Designing a minibinder against a CHAD domain-containing protein

The chemical problem at this site is that greasy and charged groups lie side by side. The target, a CHAD domain-containing protein from Sulfolobaceae, presents helices on which leucines and isoleucines sit among arginines and lysines, with a stretch of strand and loop nearby. A binder has to cover the hydrocarbon while leaving the charges with either partners or water.

Target sequence: MDICGSRDRRRDKLAYDTIKKFKRLKICFLPRKIYGSRLLLFTRIYSLYKLIPQLDDFHEIRKRVRIIRNLAEALGYSSQEIKIISKKMGDVRDNILKMECNGLTPPEINVNIYKEEALKAITRIIKSQDEFHYRFINLE

Starting binder, 80 residues: MTDKELLKAAIKLVGYMTTSSQGEFSDSQKKLEKKLGEDDFLEVLSQAAIVFRTLKKNGSDKYSPNPDEFDKMADSLEND

The predicted pose of the binder on its target:
Amino acid sequence: MDICGSRDRRRDKLAYDTIKKFKRLKICFLPRKIYGSRLLLFTRIYSLYKLIPQLDDFHEIRKRVRIIRNLAEALGYSSQEIKIISKKMGDVRDNILKMECNGLTPPEINVNIYKEEALKAITRIIKSQDEFHYRFINLE
Amino acid sequence: MTDKELLKAAIKLVGYMTTSSQGEFSDSQKKLEKKLGEDDFLEVLSQAAIVFRTLKKNGSDKYSPNPDEFDKMADSLEND
Repeated sequence: MDICGSRDRRRDKLAYDTIKKFKRLKICFLPRKIYGSRLLLFTRIYSLYKLIPQLDDFHEIRKRVRIIRNLAEALGYSSQEIKIISKKMGDVRDNILKMECNGLTPPEINVNIYKEEALKAITRIIKSQDEFHYRFINLE
Repeated sequence: MTDKELLKAAIKLVGYMTTSSQGEFSDSQKKLEKKLGEDDFLEVLSQAAIVFRTLKKNGSDKYSPNPDEFDKMADSLEND
């Protein structure tokens, strides 16, 4: 499915180009009106977060980190840390693809360093949100 | 899934997220995940987050989206 290039960038560009055609469409995420939808999306973030420690494959971890980052930004979370680690892992993935396209063997990756940094960033997002306090503190 | 199929599904999911009840949004996710399998569904969900974020950046808190406009946006991708 992947060619020698970022599938994610191609898909993102199509999304932006399509939305551009509908610039007059004004959409907002109304927090109090769709609180249940926010909670459902946060539950998805938490489920992905719980899976990451069980993953050993760099690309599988990177995909979930990217999804968590995108969902968190959609929910209005402020997180420079997750943006940084998501970009760092994306750059590593892009380099792997470039090397493979050129017939080169990519270097081995210390997956655990990236995993630990990503989990730290995601933990801070999760602990700072009202949805976490509502859902998980009250489950004790 | 083609890029267009993925984006069409993502746009429809954003429509459910912003215009329907939590139950309907939950149901739409379950149906889509069953149809596509987990990996393809996660790609749709990732694209849906990007679509929503992009539209939110353009939008105003004063207006609720019209469901028909999401259908129009999704339909604009039918030319394959």

The binder's helix 3 makes most of the starting contacts, with help from helices 1, 2 and 4. Each variant is compared with the parent sequence, meaning the best design up to that point. All structures and binding effects here are computed rather than measured, and they may be mistaken.

1. My guess from the modelling is that S46->H + S60->D greatly weakens binding. Binder S46, on helix 3, hydrogen bonds to target R66 and N70; histidine lies against R66 and I67 but makes neither bond. Binder loop position 60 goes from grazing target I27 and C28 to having no steady contact. The ring may be too bulky for that polar niche, although the two substitutions cannot be separated.

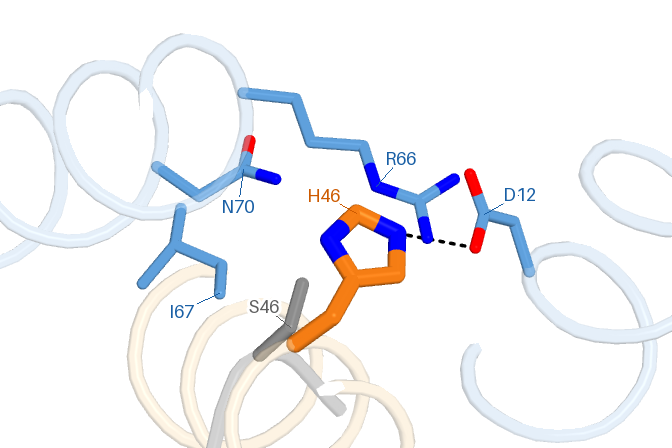
S46->H beside target D12, R66, I67 and N70, with the old side chain gray, the new one orange and target residues blue. In every panel, a dashed line is a polar contact in that particular model; the text counts only contacts that most of the models share.

2. Probably, T54->A leaves the binder holding the target about as tightly. Alanine at this helix 3 position touches target Y16 and I19, just as threonine does, which suggests that the hydroxyl and extra methyl contribute little. The parent sequence is unchanged.

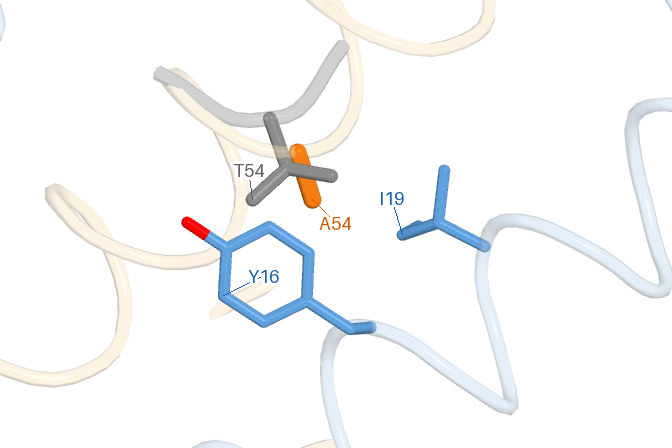
T54->A with target Y16 and I19.

3. Q47->M + L55->A + S60->M leaves the design an equally good binder, by prediction. On helix 3, M47 still rests on target R11 but gives up glutamine's hydrogen bond to its backbone, and A55 still reaches target I19. In the binder's loop, M60 finds target I19 and K23. Gains and losses may cancel, or each may be small; none of the three is kept.

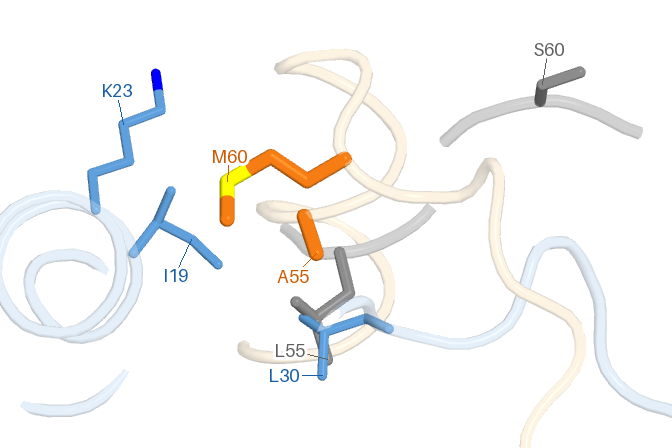
S60->M and L55->A near target I19, K23 and L30, with the old binder laid onto the new pose.

4. A49->T, compared with the parent sequence, is predicted to produce looser binding. Both side chains sit against target N70 and L71, but the neighbouring binder I50 loses N70 and picks up target D12. I infer that helix 3 lies too close here to take a branched side chain comfortably, so alanine stays.

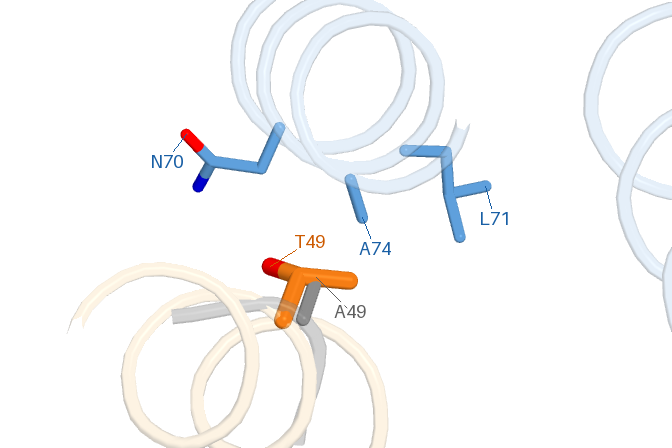
A49->T with target N70, L71 and A74.

5. With L42->A introduced, the computed affinity falls steeply. Binder L42, early in helix 3, leans on target L48, and with alanine there the complex can no longer be placed reliably. There are thus no trustworthy new contacts to read, but the leucine pairing looks like a hydrophobic anchor, and it is retained.

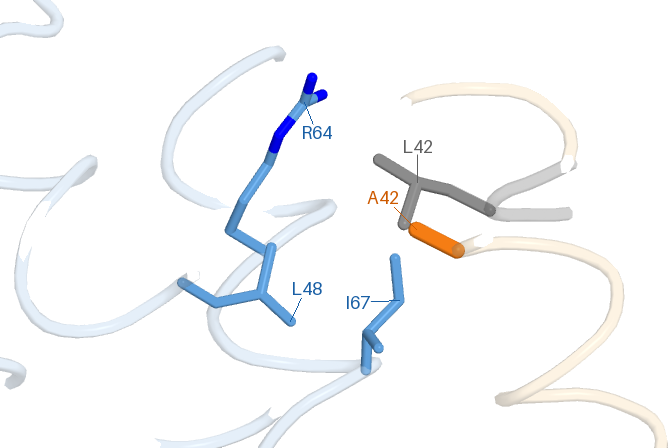
L42->A with target L48, R64 and I67.

6. I expect S46->D to leave binding essentially unchanged. Aspartate keeps the hydrogen bond to target N70 and the contact with I67, and it meets R66 through a salt bridge. Read alongside the histidine variant, this suggests that the niche suits a short, oxygen-bearing side chain. The charge brings no net gain, perhaps because it is costly to desolvate, and serine remains.

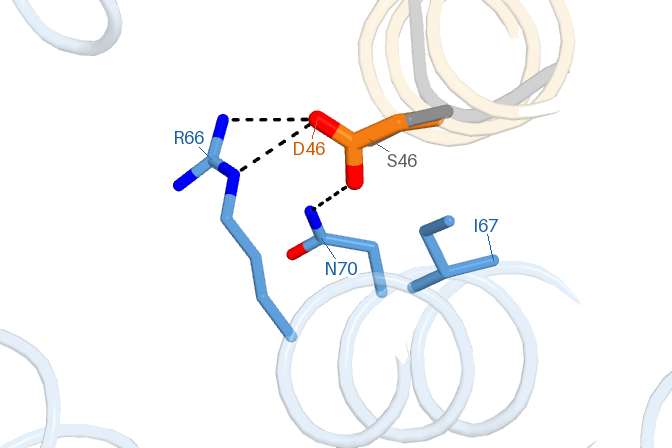
S46->D with target R66, I67 and N70.

7. Q22->Y + L55->I probably leaves the binder gripping just as tightly. On helix 2, tyrosine lies over target G36 as glutamine does. On helix 3, isoleucine keeps target I19 and adds L25 and I27 of the target's strand. The broader contact yields no advantage in this pair, and neither substitution is adopted.

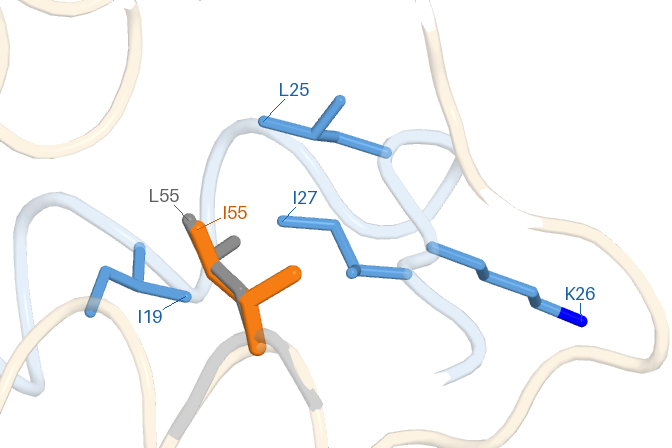
L55->I with target I19, L25, K26 and I27.

8. L77->T makes for an equally good binder in the calculation. This helix 4 residue touches target T18 before and after, so the contact apparently does not need a large hydrophobic side chain. The parent sequence keeps its leucine.

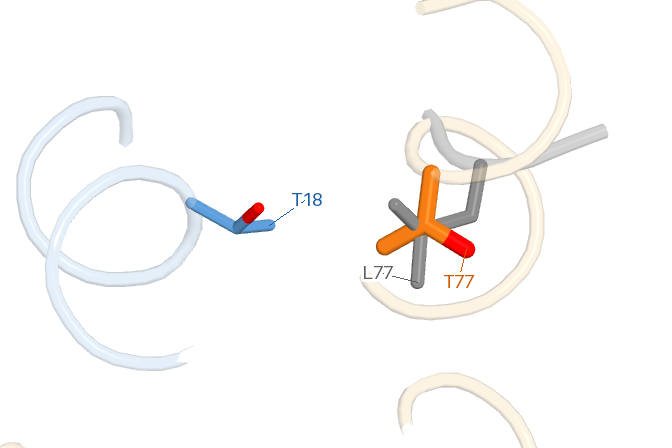
L77->T with target T18.

9. Set against the parent sequence, V51->T gives looser predicted binding. Valine on helix 3 sits against target I19, whereas threonine only brushes A15 and I19. The pose shifts, separating binder I50 from target Y16 and binder F52 from target F29. Because the two side chains are nearly the same shape, the likely cause is a hydroxyl placed in nonpolar surroundings. Valine stays.

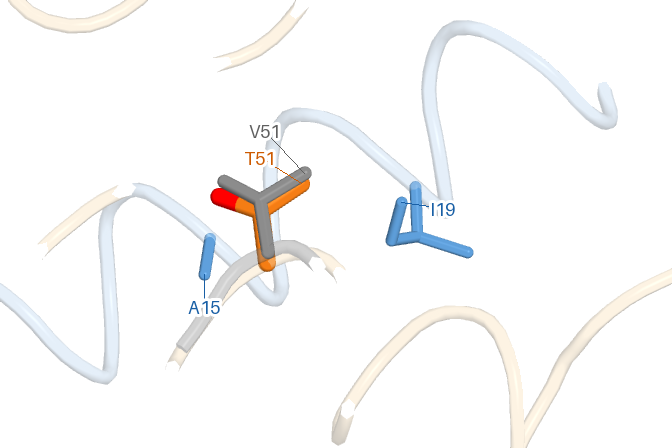
V51->T with target A15 and I19.

10. With Q47->M + R53->F + S64->L introduced, the modelled affinity rises. Binder R53 has a salt bridge to target E73 and a hydrogen bond to Y16, but also lies near the like charge of R69. Phenylalanine sheds all three and rests on E73. M47 again stays on target R11 without the backbone hydrogen bond, while L64, on the binder's strand, settles onto target L30, which serine scarcely reaches. Less repulsion and more buried hydrocarbon could both help, but no single substitution can be credited. This variant becomes the parent sequence.

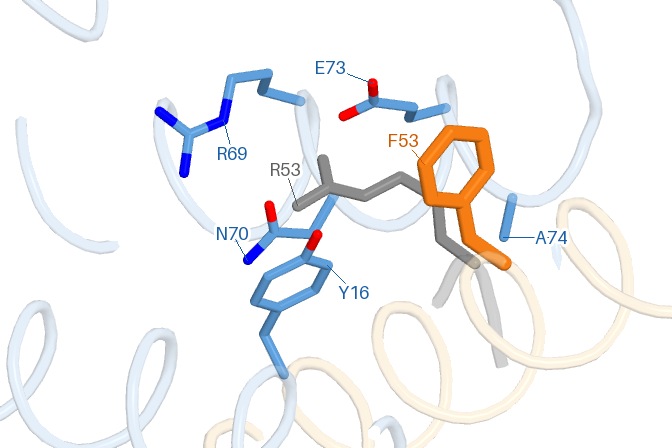
R53->F with target Y16, R69, N70, E73 and A74.

11. My reading of the prediction is that Q22->P strengthens binding. Glutamine on helix 2 now touches target G36 and L40, and proline keeps only G36, so the contacts do not explain the gain. Proline may steady the local backbone in a way that glutamine and tyrosine cannot. It is carried forward.

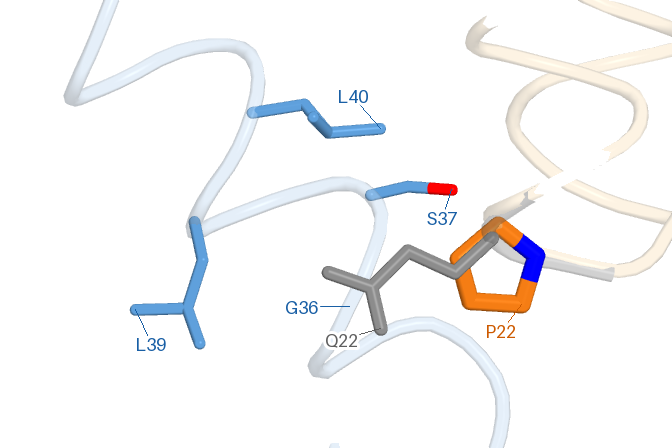
Q22->P with target G36, S37, L39 and L40.

12. In all likelihood, L55->A + K56->V + M73->L leaves the binder holding on far less tightly. On helix 3, A55 keeps target I27 but loses I19, and V56 meets target F29 where lysine only grazes A74. On helix 4, L73 keeps target F22 but loses L25. Binder I11 also comes off target I19. Thinner coverage of this hydrophobic patch is a plausible cause, but A55 is tolerated in variant 3, so the other substitutions or the altered parent sequence probably matter. All three are dropped.

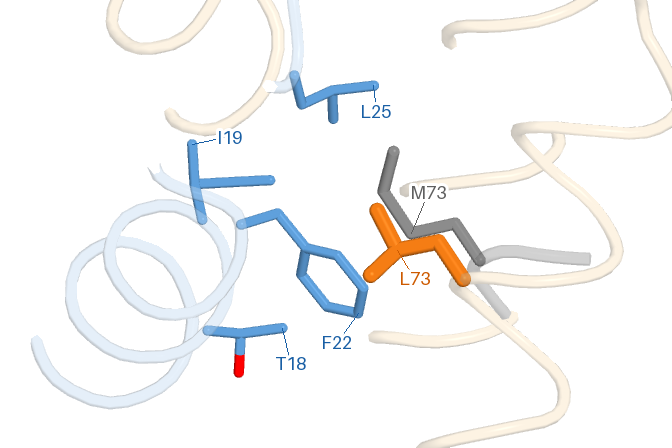
M73->L with target T18, I19, F22 and L25.

13. D39->I + Y63->M leaves the design a weaker binder, as computed. Binder D39, on helix 3, has a salt bridge to target R64, which isoleucine can only skim. On the binder's strand, tyrosine covers target K26 and I27, whereas methionine touches C28 instead. Losing either the charge pair or the aromatic surface could be responsible, and the parent sequence stands.

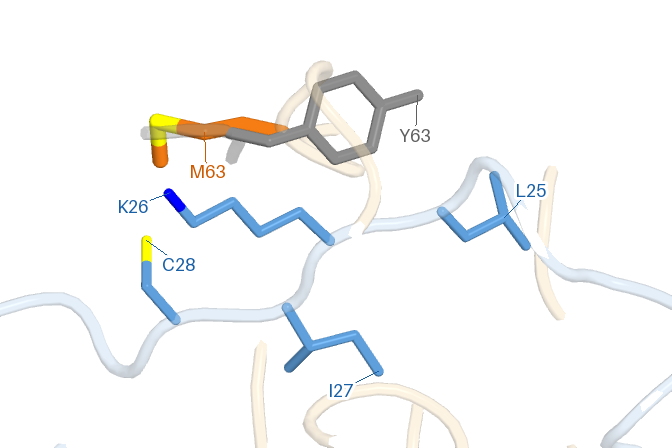
Y63->M with target L25, K26, I27 and C28.

14. T18->V + P65->D, measured against the parent sequence only in the model, produces tighter binding. Neither new residue touches much: V18, on helix 1, grazes target I27, F29 and K33, and loop residue D65 gives up proline's contact with target I27 and just reaches C28. Elsewhere, binder F52 and K56 take over I27 as Y63 leaves it, and binder N58 hydrogen bonds to the backbone of target F22. The benefit seems indirect, through resettling of the target's strand and loop. Both substitutions enter the parent sequence.

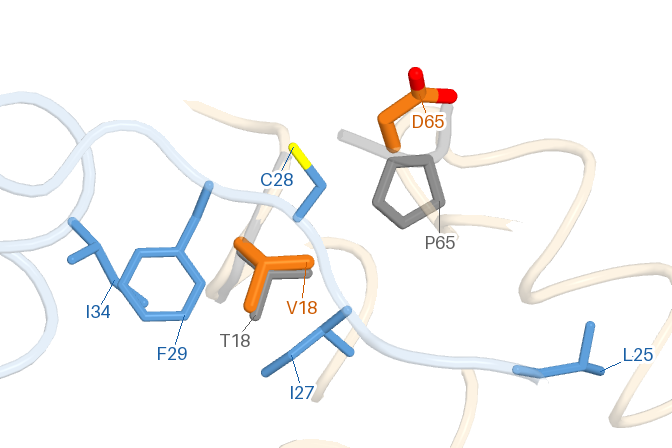
T18->V and P65->D with target L25, I27, C28, F29 and I34.

15. With M17->L introduced, the predicted affinity holds steady. This helix 1 position keeps target L41 and exchanges I34 for S37. Either hydrophobic side chain seems adequate for covering L41, and methionine remains.

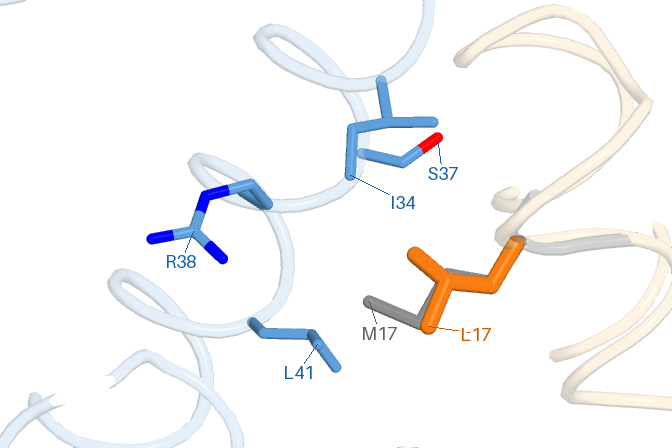
M17->L with target I34, S37, R38 and L41.

16. I would predict that F41->Y + L45->F weakens binding. Both binder residues are on helix 3. Y41 lies on target R44 as phenylalanine does, and F45 keeps target R44 and L71 while adding L41. Binder F25, however, is displaced from target L41 to L40. That looks like crowding by the new ring, though the tyrosine hydroxyl could also be at fault. Neither is kept.

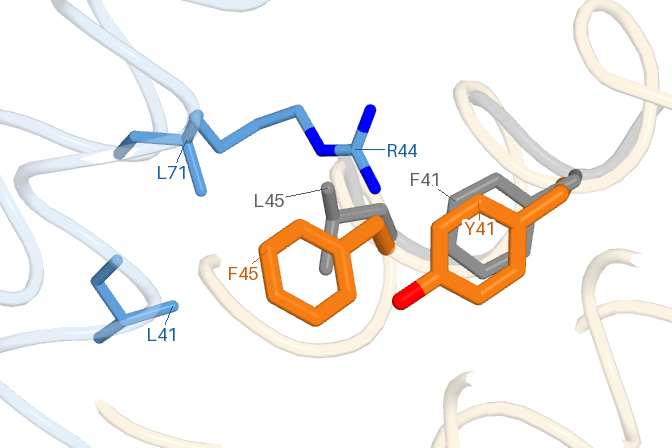
L45->F and F41->Y with target L41, R44 and L71.

17. Most likely, D3->L + F25->I + F53->A leaves the binder attached much less tightly. On helix 1, L3 touches target R11 and L14 but forfeits aspartate's salt bridges to R7 and R11. On helix 2, I25 moves from target S37 and L41 to G36 and L40. On helix 3, A53 loses target E73 and A74 and has no steady partner. Three separate regions are disturbed, so the loss cannot be apportioned, and the parent sequence is retained.

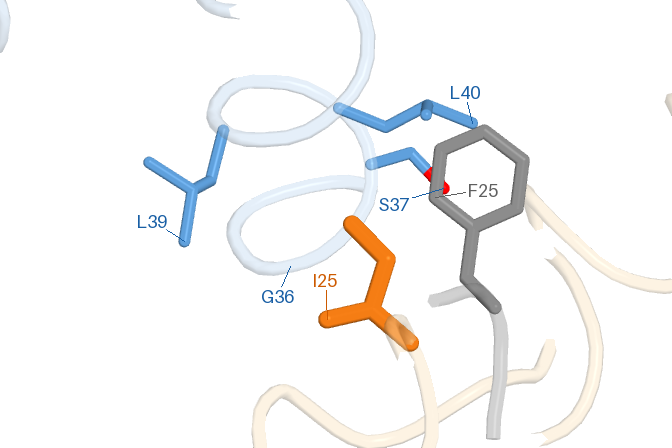
F25->I near target G36, S37, L39 and L40, with the old binder laid onto the new pose.

The best design overall is variant 14, which carries T18->V + Q22->P + Q47->M + R53->F + S64->L + P65->D. It is predicted to bind far better than the starting binder, and its modelled interface is a confident one.

Final binder: MTDKELLKAAIKLVGYMVTSSPGEFSDSQKKLEKKLGEDDFLEVLSMAAIVFFTLKKNGSDKYLDNPDEFDKMADSLEND

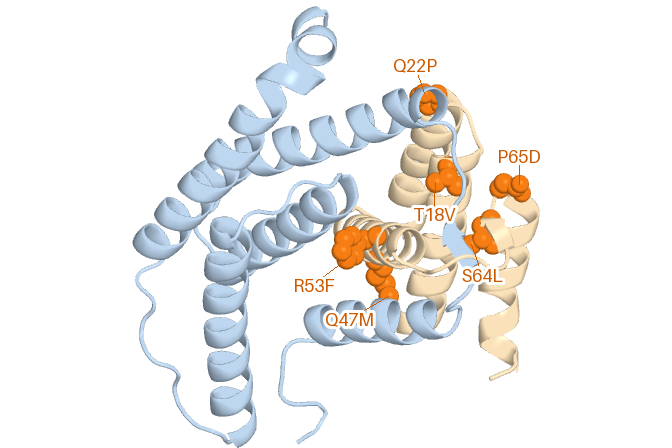
The whole final complex, with the target pale blue, the binder pale orange and the side chains that differ from the start as orange spheres.

The predictions favor a closely fitted, mostly hydrophobic helix 3. Single substitutions make the clearest case for binder L42 against target L48, a small A49 against target N70 and L71, and a nonpolar V51 against target I19. Binder position 46 appears to want a short polar group for target R66 and N70, while proline is favored at 22, over target G36. Binder positions 17, 54 and 77 tolerate the alternatives tried.

On the less direct evidence of combined substitutions, the predictions also favor aromatics at binder 25, 53 and 63, leucine at 45, and acids at 3 and 39 facing the target's basic residues. In the final model, binder residues 61 to 64 run along target R24 to C28 through backbone hydrogen bonds, with L64 lying on target L25 and I27. The things to avoid appear to be trimming the L42 anchor, putting a hydroxyl at 51, adding bulk at 45, 46 or 49, and thinning the cover over target I19, F22 and L25.